The target is an OsmC family protein from Priestia, or possibly one domain of it. Its site is a largely helical surface on which a shallow nonpolar patch lies beside several basic side chains.

Target sequence: METNVKVVWHDGVKGNGSLKAEILDTKIAVPTEFGGSGNGASPKEILIASATACYSSVLTSMIESRDLPVVAMTIDSQGMTSDDEFKIIHHPHIVLSESATEKQIQSANRLFAAADKGCAVGNLLKKADVKIEIQGAISTI

The starting design, a 93-residue minibinder: SEEVKRIAKEKADRAAKILQEQGDEGLMMAVAVVDFVEEAVEEGASEAEARSIVAKLSKYATPKLRKVAEKVLPILLEVVELVEEDNERRHHQ

Backbone model:
Amino acid sequence: METNVKVVWHDGVKGNGSLKAEILDTKIAVPTEFGGSGNGASPKEILIASATACYSSVLTSMIESRDLPVVAMTIDSQGMTSDDEFKIIHHPHIVLSESATEKQIQSANRLFAAADKGCAVGNLLKKADVKIEIQGAISTI
Amino acid sequence: SEEVKRIAKEKADRAAKILQEQGDEGLMMAVAVVDFVEEAVEEGASEAEARSIVAKLSKYATPKLRKVAEKVLPILLEVVELVEEDNERRHHQ
Repeated sequence: METNVKVVWHDGVKGNGSLKAEILDTKIAVPTEFGGSGNGASPKEILIASATACYSSVLTSMIESRDLPVVAMTIDSQGMTSDDEFKIIHHPHIVLSESATEKQIQSANRLFAAADKGCAVGNLLKKADVKIEIQGAISTI
Repeated sequence: SEEVKRIAKEKADRAAKILQEQGDEGLMMAVAVVDFVEEAVEEGASEAEARSIVAKLSKYATPKLRKVAEKVLPILLEVVELVEEDNERRHHQ
């Protein structure tokens, strides 16, 4: 299966690119710390978004496979760069209905780490020595 | 028991290997299967739960992966049987 991405770029370093794939359609720009306008997505932002999209889709699939009574799910992610390391932290938050049993809460809690293991994009990043950390939380209505 | 836990792990690893050979989609399913077995060993599981997880993981799978998942279901049912027999022995004694 082939995935194609095209960029059409205008107006040099201060300008923008139109980045398009079959579904993905976004504006990109050079970050201001590198002399750009900063008024579009950066490569780092897109990388973190890709990791987050993968993690969230895997977690959603595992939740559904267990019939967990999920009311809402959010994932907040951060990427952090130092001289020797790039790190991504995912903060998944699962809200379960008031009917959730203790077994179901424990099952949901186990899925945070399982989704990380099952995330193909995350696993590619780990091969490149990217650190990925999961800080999950569960609440009930 | 530690022996049942070891046997269940071997079966889970066999199932995971079969699924992982199917690429990224198979990887997600393999991890979900291993997680199911780990939970089943600690807290028990029913035949209905094993059938449900395989069916739900297969729902959006390609025809090829769905057929591979059908081969994995018997392995999960063996795990459920092992765990049920272990629990019955403990309650009988």

Every structure and outcome here is a computed prediction, and none rests on a binding experiment.

Initially, the binder's helix 2 lays Met28 and Val31 across the target patch around Val58, Met62, Ala114 and Gly118, and turns acidic side chains toward target Arg66 and Arg110. Helix 3 meets target Ser65, Arg66, Asp67 and Lys103. Each candidate makes replacements in the best binder so far, the incumbent, and passes them on only if it ranks higher.

The first candidate is E42D/I53M. Glu42 has no lasting contact, while Ile53 rests against target Arg66. The predicted effect is positive, and both replacements are kept. Met53 stays on Arg66 and Asp42 grazes target Arg110. The backbone of binder Gly44 gains a hydrogen bond to target Lys103, while binder Tyr60 loses one to target Glu64. Neither replacement can be credited alone.

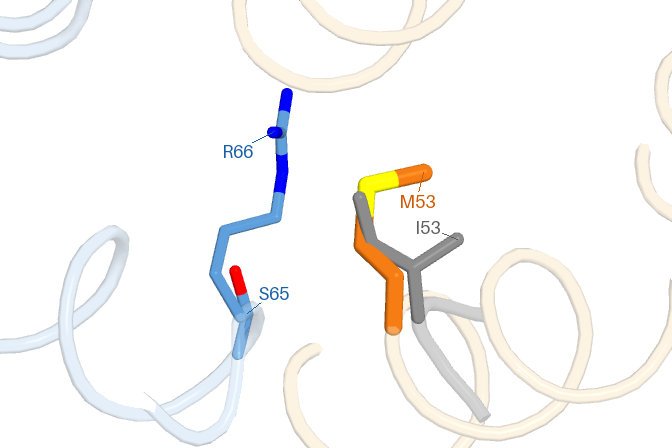
I53M beside target Ser65 and Arg66, with the old side chain gray, the new one orange and target residues blue. The close-ups each come from a single predicted structure, whose polar contacts are dashed; the text follows the consensus of the predictions, so the two can differ.

In L27K/E43N/A55S, Leu27 starts against target Gly118, Glu43 brushes target Lys103 and Gln106, and Ala55 has no regular partner. The candidate ranks higher and becomes the incumbent. Lys27 gives up the Gly118 contact and the other positions behave as before, so the contacts do not explain the gain.

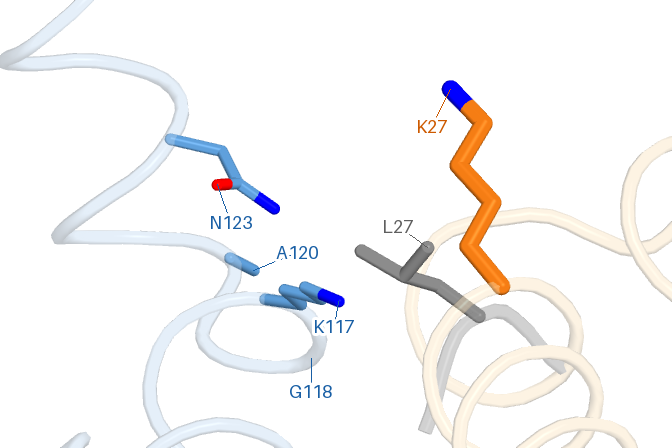
L27K near target Lys117, Gly118, Ala120 and Asn123.

D24A/G44W alters Asp24, which leans on target Ala120, and the loop glycine bonded to target Lys103. It ranks lower. Trp44 preserves the backbone bond, but Ala24 hardly reaches Ala120, and binder Asp42 loses a salt bridge that it now makes with target Arg110 in the incumbent. Reduced packing or a less pliable loop could be responsible.

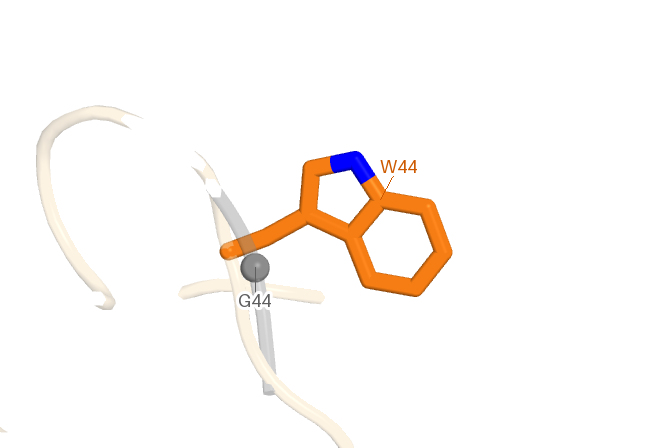
G44W, with no target residue near enough to be drawn.

M28R/F36L involves Met28, seated on target Val58, Met62 and Gly118, and Phe36, which lies against target Arg66. The predicted effect is strongly negative, and the binder cannot be placed reliably. Burying a charge in the nonpolar patch is a plausible cause, though losing the aromatic ring may contribute.

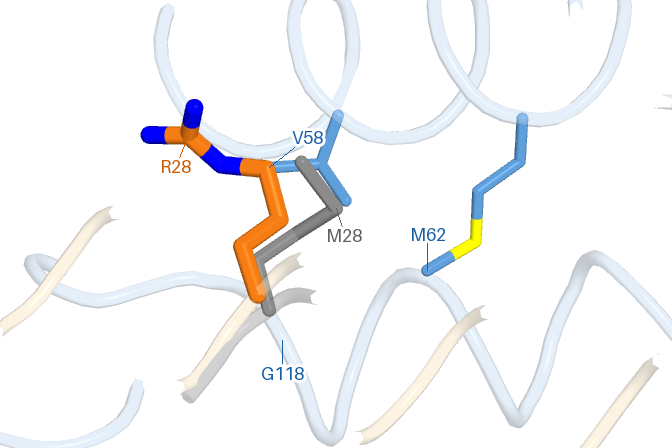
M28R with target Val58, Met62 and Gly118.

Next comes D35Q/G44N/L57D. Asp35 pairs with target Arg66 and Arg110 and touches Ala114, Gly44 bonds to target Lys103, and Leu57 covers target Ser65. The candidate ranks far lower, with no dependable binding geometry. Lost salt bridges, an altered loop and the cost of stripping water from Asp57 are all possible reasons.

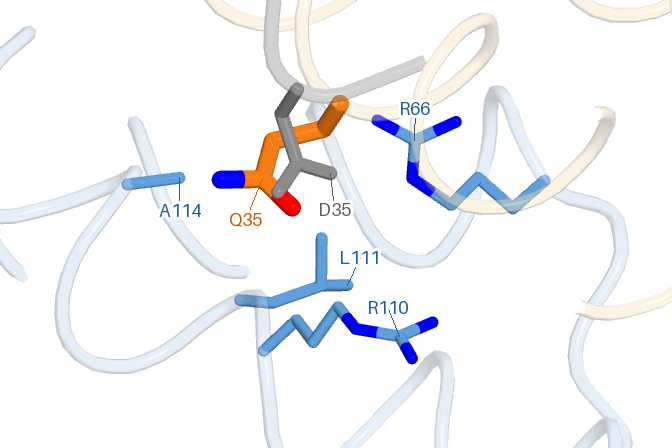
D35Q among target Arg66, Arg110, Leu111 and Ala114.

E25A/D35N changes the same bridging aspartate, along with Glu25, which makes no stable contact. The predicted effect is about neutral, and the incumbent stays. Asn35 retains the packing on target Ala114 without either salt bridge, suggesting that charge is dispensable here when the side chain keeps its shape.

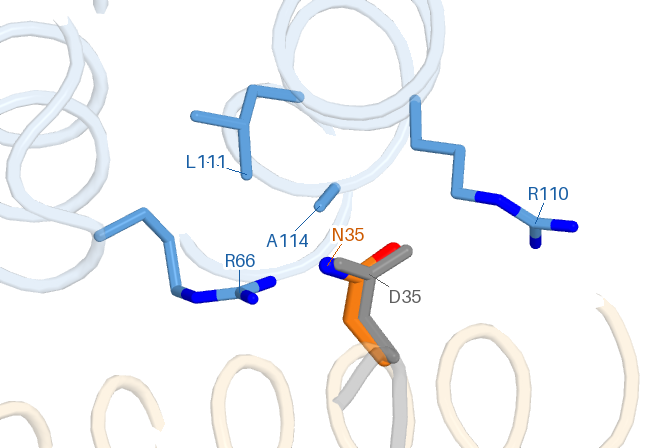
D35N with target Arg66, Arg110, Leu111 and Ala114.

D35T/E39M/S52D replaces Asp35 together with Glu39, which pairs with target Arg66, hydrogen-bonds to Ser107 and lies along Arg110, and Ser52, a hydrogen-bond partner of target Asp67. It ranks much lower, and its placement is uncertain. Methionine cannot reproduce the glutamate's polar bonds, Asp52 may repel Asp67, and branched threonine may suit the helix poorly.

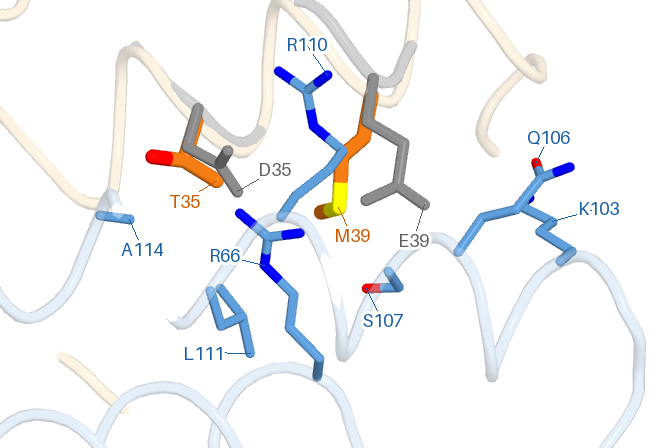
E39M and D35T overlaid near target Arg66, Ser107, Arg110 and Ala114.

D35N/N43D combines the amide replacement of the arginine-bound Asp35 with a change at Asn43, which skims target Lys103 and Gln106. The predicted effect is positive, and both are carried forward. Asn35 again meets target Ala114, while salt bridges form from Asp43 to target Arg110 and from binder Glu49 to target Arg66. Since D35N made little difference alongside E25A, the acid at 43 is the likelier source of the gain, though it is not tested alone.

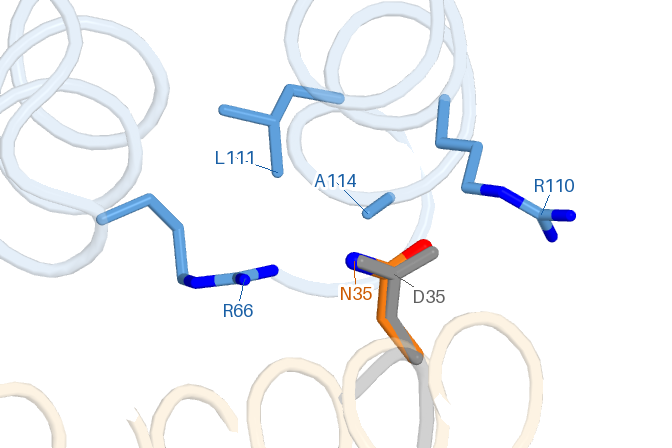
D35N facing target Arg66, Arg110, Leu111 and Ala114.

Both sites of E38N/D42S face target Arg110: Glu38 touches it lightly, whereas Asp42 both packs and forms a salt bridge. The candidate ranks far lower and yields no trustworthy complex. Removing two acids beside this arginine probably leaves its charge poorly compensated.

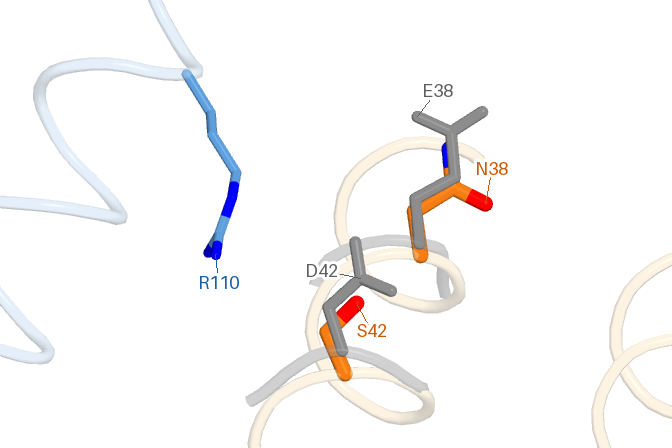
D42S and E38N beside target Arg110.

On helix 3, E49N/L57F replaces Glu49, paired with target Arg66 and Lys103, and Leu57, which sits on target Ser65. A large negative effect is predicted, with the docking unresolved. Asparagine cannot form the salt bridges, and phenylalanine may be too bulky for the leucine's place.

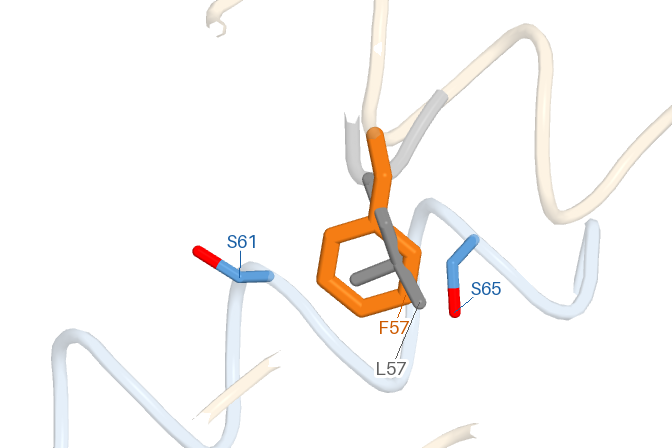
L57F near target Ser61 and Ser65.

D43L/K64E/V68A exchanges Asp43, a salt-bridge partner of target Arg110, and two helix 4 residues with no sustained target contact. It ranks higher and takes over as incumbent. Leu43 settles against target Lys103 and Gln106, the helix 4 positions remain unengaged, and binder Glu49 loses its bridge to target Arg66. Packing against the hydrocarbon stems of long polar side chains may outweigh exposed ion pairs, although the helix 4 replacements could act indirectly.

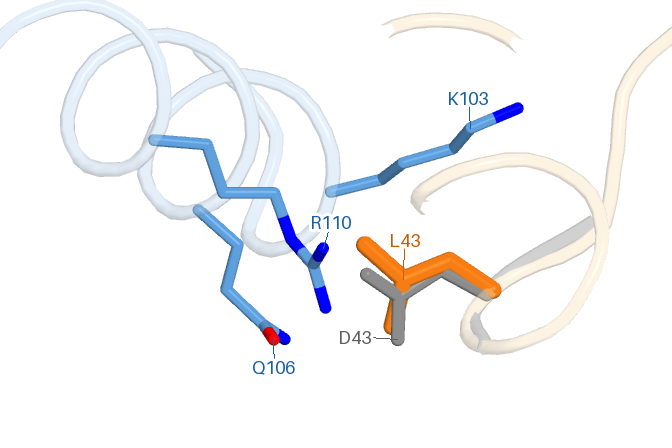
D43L with target Lys103, Gln106 and Arg110.

In N35S/K56R/L57N, Asn35 begins on target Ala114, Lys56 lies across target Ser65 and pairs with Asp67, and Leu57 also meets Ser65. The predicted effect is strongly negative. Arg56 keeps the lysine's contacts, and Ser35 and Asn57 hydrogen-bond to target Arg66 and Ser65 respectively. The backbone of binder Ala32 also bonds to Arg66, but binder Ser52 and Met53 lose their holds on Asp67 and Arg66. The added hydrogen bonds apparently fail to repay the disturbance along helix 3.

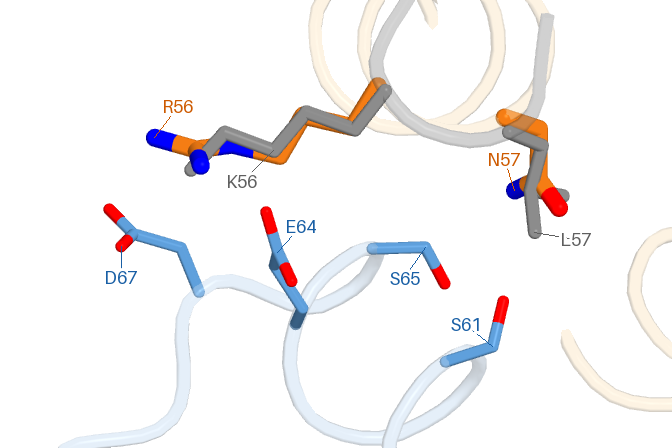
K56R and L57N beside target Ser61, Glu64, Ser65 and Asp67.

V31F/K59E concerns Val31, nestled among target Met62, Ala114, Lys117 and Gly118, and Lys59, which has no steady partner. This candidate ranks much lower. Phe31 reaches only Lys117 and Gly118, although binder Asn35 gains a hydrogen bond to target Arg66. The ring seems too large for the valine's seat, but the charge reversal at 59 may also matter.

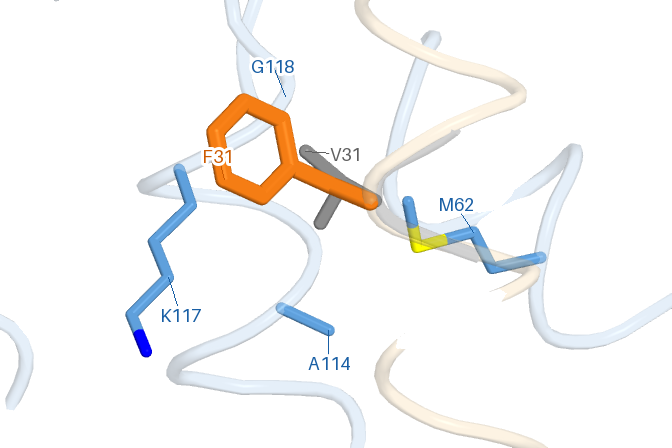
V31F among target Met62, Ala114, Lys117 and Gly118.

E38Q/D42K/A45V returns to the two acids facing target Arg110 and includes Ala45, in glancing contact with target Lys103. The predicted effect is large and negative, leaving no reliable bound arrangement. Lys42 would put a positive charge where Asp42 paired with the arginine, so repulsion is a likely contributor.

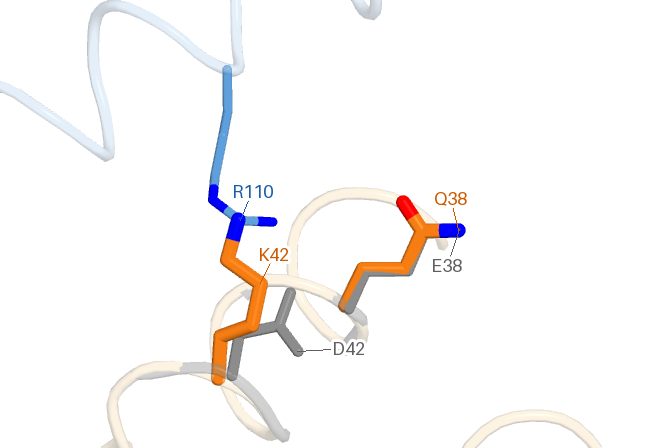
D42K and E38Q overlaid beside target Arg110.

M28P/D42E/L43N changes Met28 on the nonpolar patch, Asp42 on target Arg110, and Leu43 on target Lys103 and Gln106. It ranks far lower. Pro28 only grazes target Met62 and Gly118, Glu42 keeps the salt bridge without the packing, and Asn43 trades its packing for a hydrogen bond to Gln106. Binder Asp24 also leaves target Ala120. The loss of close fit, perhaps with helix distortion by proline, probably accounts for the drop.

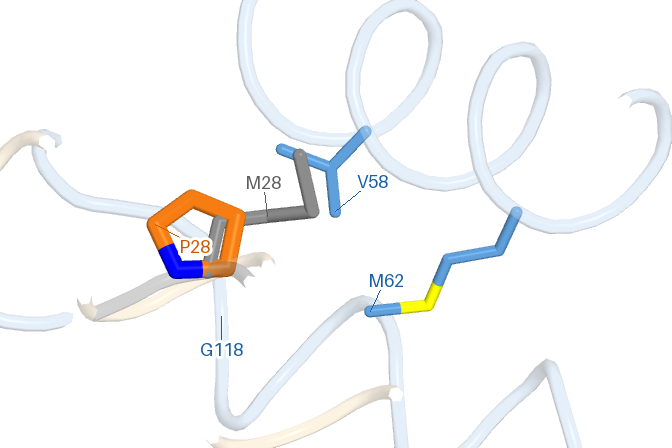
M28P with target Val58, Met62 and Gly118.

A32V/L43Y/M53F enlarges Ala32, just touching target Met62, Leu43, on target Lys103 and Gln106, and Met53, on target Arg66. The predicted effect is strongly negative. Tyr43 shifts to target Arg110 and Phe53 to target Ser65. Binder Val32 and Asn35 now contact Met62 in place of Met28 and Val31, and Asn35 bonds to Arg66. Met28 reaches target Ser57, and binder Asp24 parts from target Ala120. The added bulk appears to push the interface out of register.

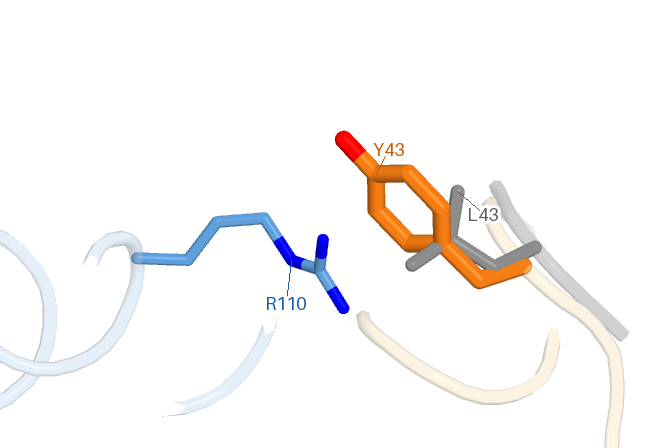
L43Y overlaid near target Arg110.

M28P/V31P/F36E replaces Met28 and Val31, which share the nonpolar patch, and Phe36, by now only lightly touching target Arg66. The candidate ranks far lower and has no well-defined placement. Two prolines a turn apart probably disrupt helix 2 as well as stripping away its packing.

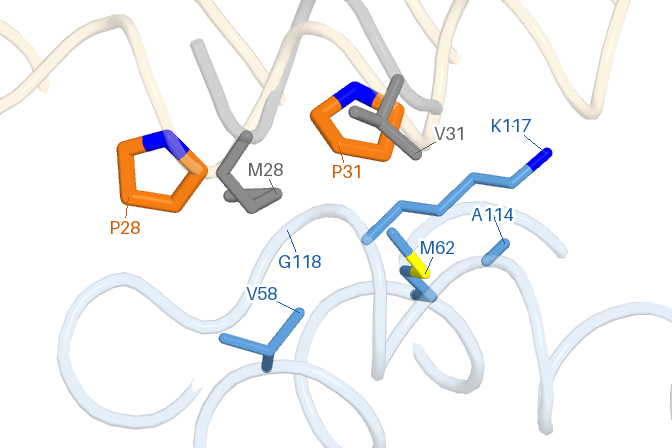
V31P and M28P with target Val58, Met62, Ala114, Lys117 and Gly118.

The best design overall is the incumbent established by D43L/K64E/V68A. Relative to the start it carries L27K/D35N/E42D/E43L/I53M/A55S/K64E/V68A. It ranks far higher than the start, and its interface is predicted with confidence.

Final sequence: SEEVKRIAKEKADRAAKILQEQGDEGKMMAVAVVNFVEEAVDLGASEAEARSMVSKLSKYATPELRKAAEKVLPILLEVVELVEEDNERRHHQ

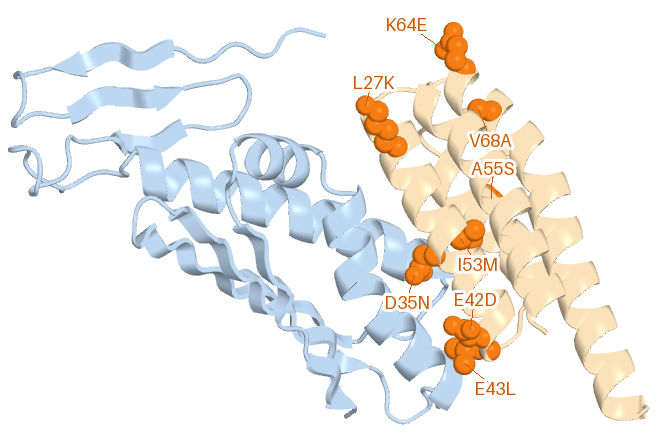
The final complex, with the target pale blue, the binder pale orange and side chains that differ from the start as orange spheres.

For this target, the predictions favor an unbroken helix 2 with moderately sized nonpolar side chains, Met28 and Val31, on the target's Val58, Met62, Ala114 and Gly118, flanked by binder Asp24 against target Ala120. They favor acids at binder positions 39, 42 and 49, facing target Arg66, Arg110 and Lys103 respectively. Position 35 can be a neutral asparagine, and position 43 accommodates leucine against target Lys103 and Gln106, next to the backbone bond from Gly44. On helix 3, the preferred arrangement offers Ser52 and Lys56 to target Asp67, with Met53 and Leu57 covering target Arg66 and Ser65.

Because the replacements come in groups, each warning is an inference. The predictions disfavor charge or proline on the nonpolar patch, aromatic bulk at 31, 43, 53 or 57, short polar side chains at 57, and removal of the acids at 39, 42 and 49.